A phenylalanine on a helix, flanked by a second aromatic ring and a lysine, marked this site on the protein component of ribonuclease P from Candidatus Coproplasma. The binder was a 112-residue nanobody, numbered sequentially rather than by an antibody scheme. Every structure and outcome here came from computer prediction, not from experiment.

Target sequence: MRYTRLKKNTDFQKLFKRGKRVFSPHITLLYAPSRTQIMGIALSKKHGKAVRRNRIKRVIRAAYDNTVVNLGCCYSVVVMPKADVEITYGMMERELLSCFKRMNAASQKSPD

Starting nanobody: EVQLVESGGGLVQAGGSLRLSCVASGIISGSPFLAWYRQPPGNERDWVATILDERLFYADSVKGRFTVSRDNAKNTLYLQMNSLEPEDTATYYCWDELYDIWGQGTLVTVSS

That phenylalanine, the target's F16, began against the binder's W47, T50, L52 and F57. CDR1 lay along target residues A42 to H47, while CDR3 met the strands carrying R21, F23 and M80. Each step mutated the baseline, the best design up to that point.

T50R, in CDR2, was predicted to diminish binding sharply. Threonine had rested against the target's F16, and the arginine variant could not be placed reliably. A long, charged side chain probably did not fit there.

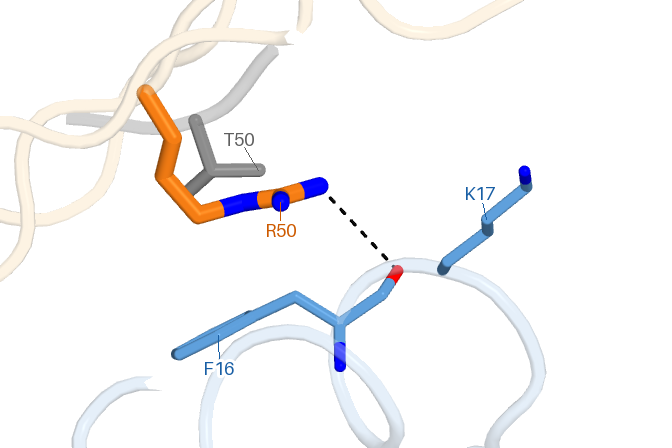
T50R near target F16 and K17, with the old side chain gray, the new one orange and target residues blue. Dashes in these pictures mark polar contacts in a single prediction; only those that persist from model to model count as bonds in the text.

With D100N, in CDR3, the modelled interface improved, and this became the baseline. Both side chains touched the target's F23, so a neutral amide may simply have suited the ring better than a carboxylate. Elsewhere, binder D60 gained a hydrogen bond to target Q13, and binder L52 left target A42.

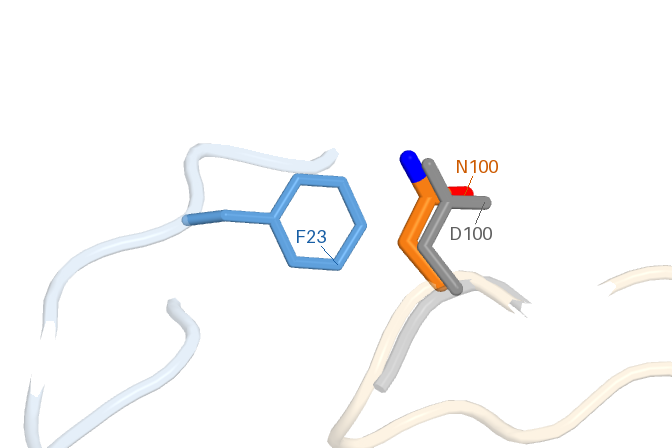
D100N beside target F23.

F57Y, in CDR2, was predicted to diminish binding. Tyrosine kept the packing on the target's F12 and F16 and also reached N9, while the binder's R55 lost touch with F12. These small shifts offered no clear explanation.

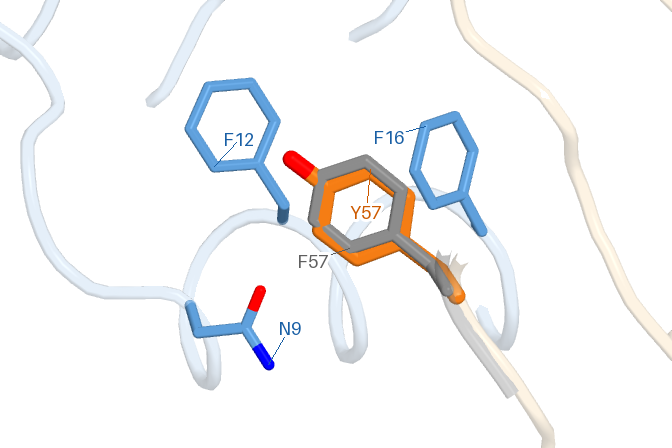
F57Y with target N9, F12 and F16.

S29L+E54Q+R55D made the modelled interface deteriorate severely. In the baseline, the backbone of CDR1's S29 bonded to target K46, while in CDR2, E54 paired with target K45 and R55 lay on target F12. The variant had no dependable pose, and no single mutation could be blamed.

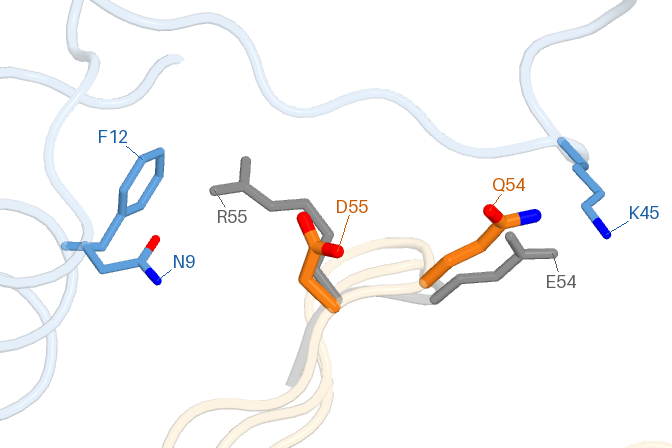
E54Q and R55D, laid onto the earlier design's pose, near target N9, F12 and K45.

L98Q, in CDR3, left predicted binding about the same and was not kept. The backbone hydrogen bond to target T28 survived. Glutamine traded leucine's packing on target M80 for contact with K82 and a hydrogen bond to the P81 backbone, apparently an even exchange.

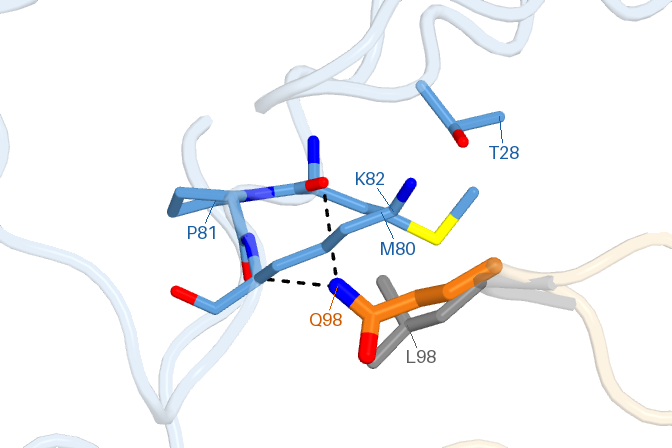
L98Q among target T28, M80, P81 and K82.

A large drop in predicted binding followed Y58L+W95E+Y99E. Position 58 kept its backbone bond to target Q13. In CDR3, E99 formed a salt bridge with target K82, but E95 only grazed R21, where tryptophan had covered both R21 and F23. CDR1 also lost contacts with target K46 and L43. Charge pairing seemingly could not replace the aromatic surface, though the mutations were not separated.

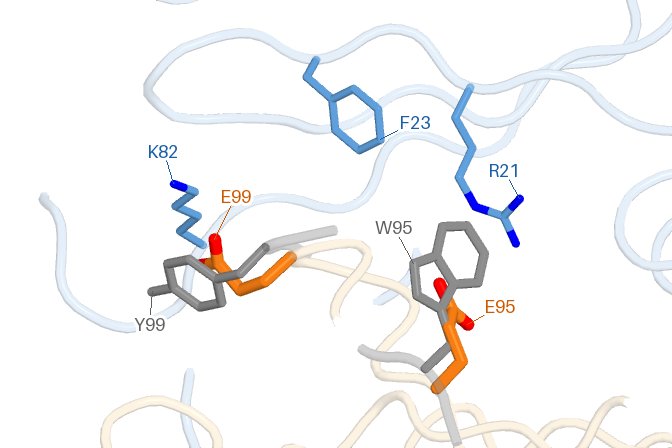
Y99E and W95E facing target R21, F23 and K82.

The modelled interface deteriorated badly with S29P+F33Y+L52M. Proline, which lacks a backbone NH, lost the bond to target K46. Y33 hydrogen-bonded to the target's A42 backbone but gave up L43 and S44, and M52 exchanged target F16 for A42. The binder also lost hydrogen bonds to Q13, and its R70 came near the like-charged K46. Any of these could have contributed.

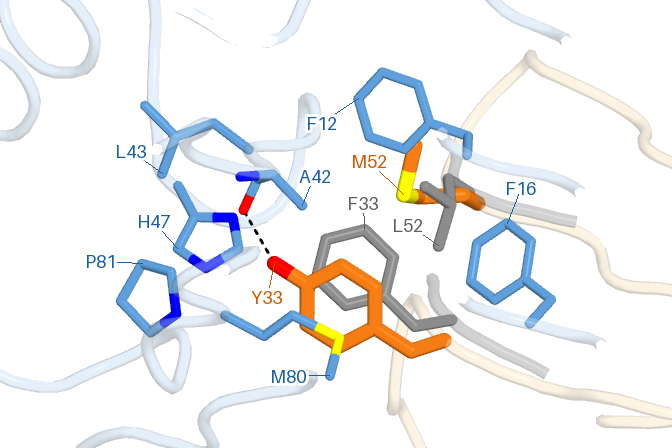
F33Y and L52M with target F12, F16, A42, H47 and M80.

E97L, in CDR3, was predicted to boost binding and was carried forward. Glutamate had formed a salt bridge with the target's R21, whereas leucine packed against F16 and M80. Covering those greasy side chains was apparently worth more than the ion pair, even with hydrogen bonds to target K46 and Q13 also lost.

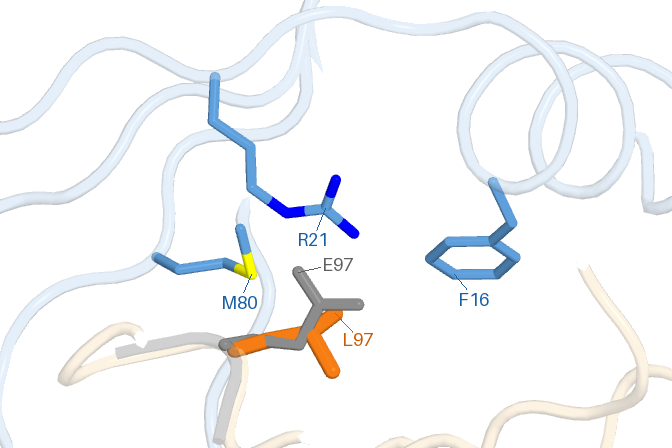
E97L among target F16, R21 and M80.

F57Y, tried on this newer baseline, left the modelled interface essentially unchanged and was set aside. Either ring touched the target's N9, F12 and F16, so the hydroxyl added nothing evident. Its earlier cost seemed to depend on context.

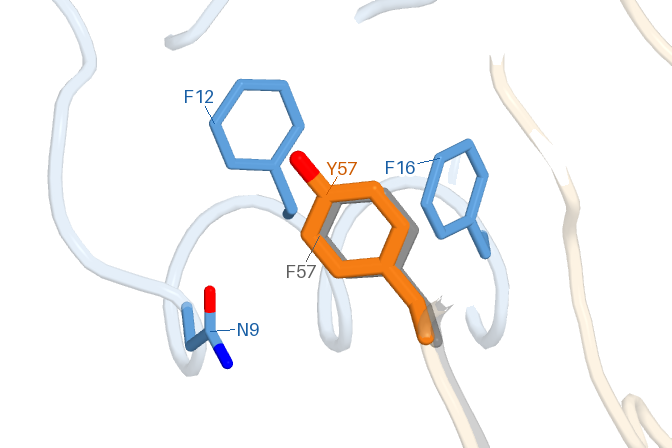
F57Y against target N9, F12 and F16.

N100V made no real difference to predicted binding, so asparagine stayed. Valine kept target F23 and added R21. Binder backbone bonds to K46 and R21 appeared, while binder Y37 lost its bond to R21 and L97 slipped off F16. Position 100 apparently needed no amide, consistent with the earlier gain coming from removing the charge.

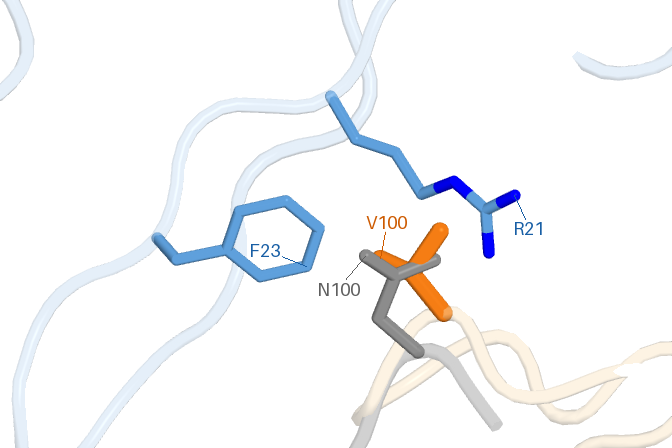
N100V beside target R21 and F23.

L97N was predicted to diminish binding greatly. Asparagine hydrogen-bonded to the target's R21 and still touched M80, but no longer reached F16. Binder S29 regained its bond to K46, while Y58 lost its bond to Q13. As with glutamate, a polar link to R21 seemed a poor substitute for hydrophobic packing.

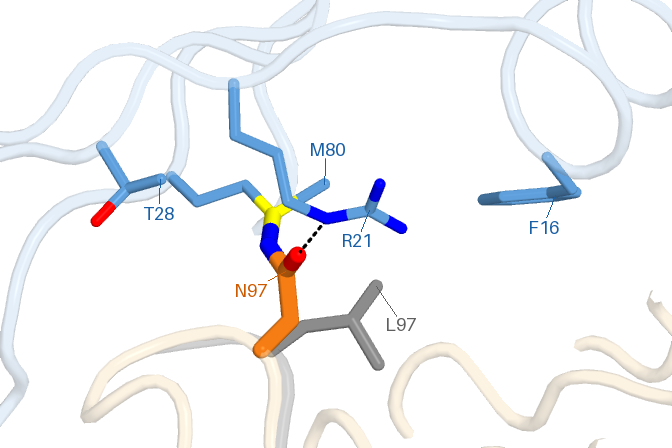
L97N with target F16, R21, T28 and M80.

With F57Y+W95Y+L98Q the modelled interface improved, giving a new baseline. Y57 stayed on the target's F12 and F16 but left N9. Y95 lay against R21 as tryptophan had, and added a hydrogen bond to it. Q98 kept its backbone bond to T28, bonded to the backbone of M80 and P81, and touched K82. F57Y and L98Q had brought no gain singly, but W95Y was never tested alone, so the credit belonged to the set.

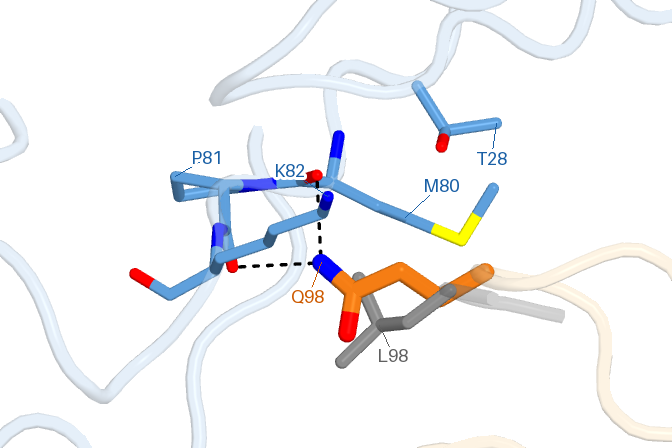
L98Q with target T28, M80, P81 and K82.

T50I+L52E+E54S, all in CDR2, caused a steep fall in predicted binding, and no trustworthy pose emerged. T50 had packed on target F16, L52 on F12 and F16, and E54 had paired with K45. Placing a carboxylate against those rings was a plausible culprit, as were the added bulk at 50 and the missing salt bridge.

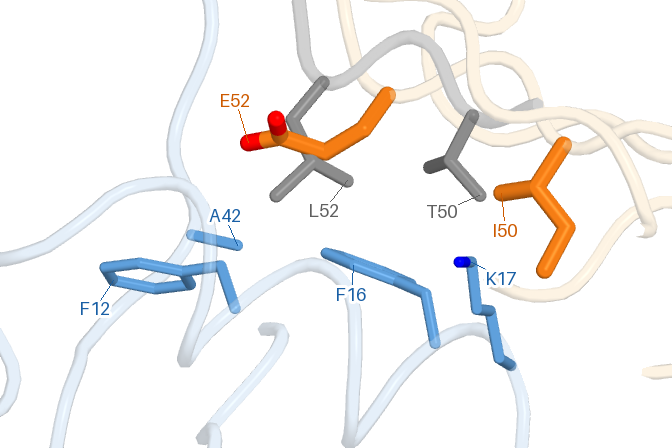
L52E and T50I near target F12, F16, K17 and A42.

Under D53L, also in CDR2, the modelled interface deteriorated. Aspartate had touched only the target's S44, while leucine spread onto A42 and L43. However, binder F33 lost L43 and H47, and E54 lost its salt bridge with K45. The leucine appeared to win its contacts by displacing useful neighbours.

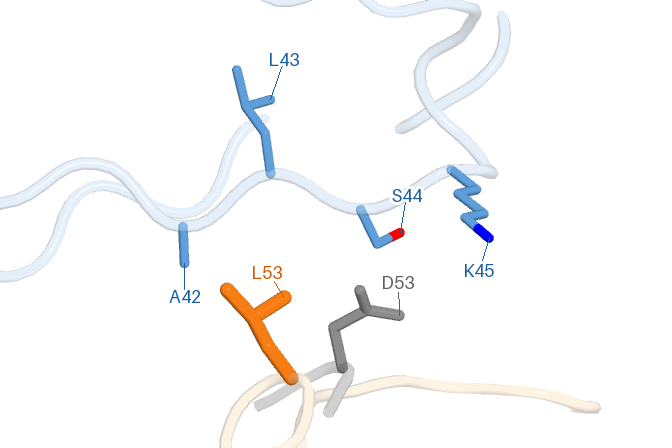
D53L along target A42, L43, S44 and K45.

T50R, repeated on the current baseline, was again predicted to diminish binding drastically. Threonine's contact with target F16 gave way to a complex with no reliable arrangement. Crowding, perhaps with repulsion from the target's nearby K17, remained the likely reason.

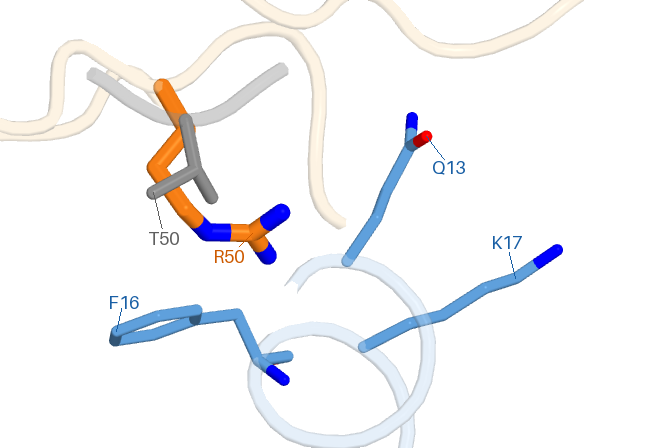
T50R near target Q13, F16 and K17.

L52Y+Y95H+Y99T produced a far poorer modelled interface. Y52 left the target's F16, reaching A42, V78 and the I41 backbone, while binder F33 shifted from L43 and H47 toward F16 and L30. H95 kept a hydrogen bond to R21 without the packing, and T99 lost K82. The salt bridge from binder D46 to target K17 also broke. The damage was too widespread to assign to one mutation.

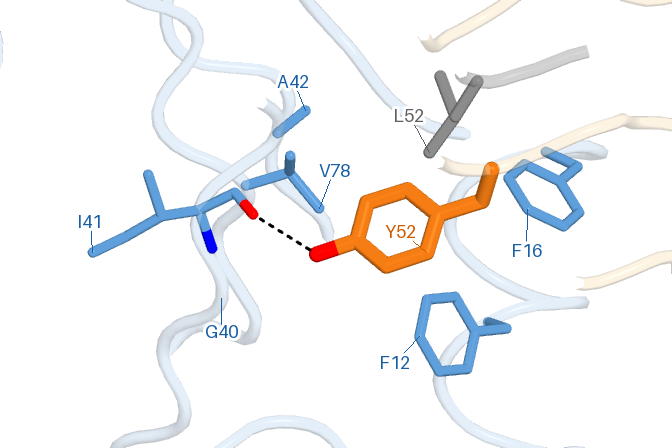
L52Y with target F12, F16, I41, A42 and V78.

Predicted binding held level with L97Y, and leucine was retained. Tyrosine covered the same target residues, F16 and M80, although binder Q98 lost K82 and its bond to the M80 backbone. The position seemed to accept either an aliphatic or an aromatic surface.

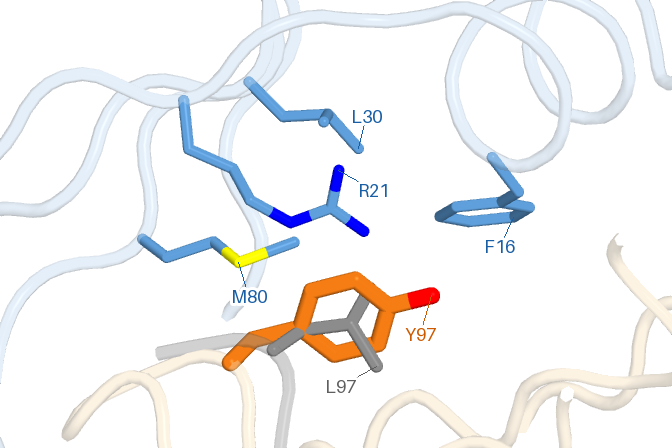
L97Y among target F16, R21, L30 and M80.

G30W, in CDR1, left the modelled interface much as it was and was not adopted. Glycine had only brushed the target's K46. Tryptophan hydrogen-bonded to it through the backbone, but its ring found nothing to pack against.

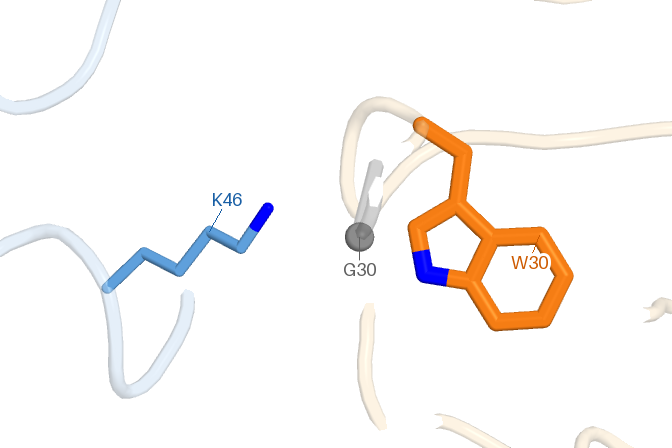
G30W beside target K46.

The best design overall carried F57Y+W95Y+E97L+L98Q+D100N. Its interface was modelled with confidence, and its predicted binding was far better than that of the starting nanobody.

Final nanobody: EVQLVESGGGLVQAGGSLRLSCVASGIISGSPFLAWYRQPPGNERDWVATILDERLYYADSVKGRFTVSRDNAKNTLYLQMNSLEPEDTATYYCYDLQYNIWGQGTLVTVSS

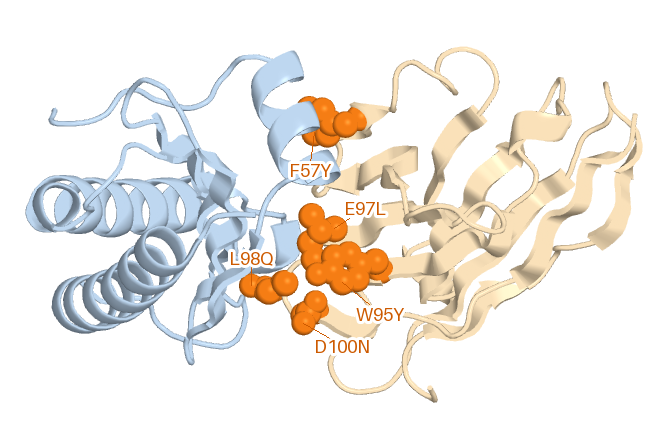
The final complex, target pale blue and binder pale orange, with side chains that differ from the start as orange spheres.

The predictions favored a binder that surrounded the target's F12, F16 and M80 with nonpolar surface: W47, a small threonine at 50, leucine at 52, an aromatic ring at 57, and leucine or tyrosine at 97. In CDR3 they favored a neutral residue at 100 against F23 and, as part of a set, tyrosine at 95 against R21 and glutamine at 98 bonding to the backbone of M80 and P81. The best design also kept F33 against target A42, L43, H47 and M80, Y99 against K82, and salt bridges from D46 to K17 and from E54 to K45, though none of these was tested alone.

The changes to avoid were arginine at 50, glutamate or asparagine at 97, aspartate at 100 and leucine at 53. Combinations that replaced L52, or removed the large rings at 95 and 99, also fared badly. Although the site was rich in lysine and arginine, the predictions favored covering its hydrophobic side chains over adding acidic partners.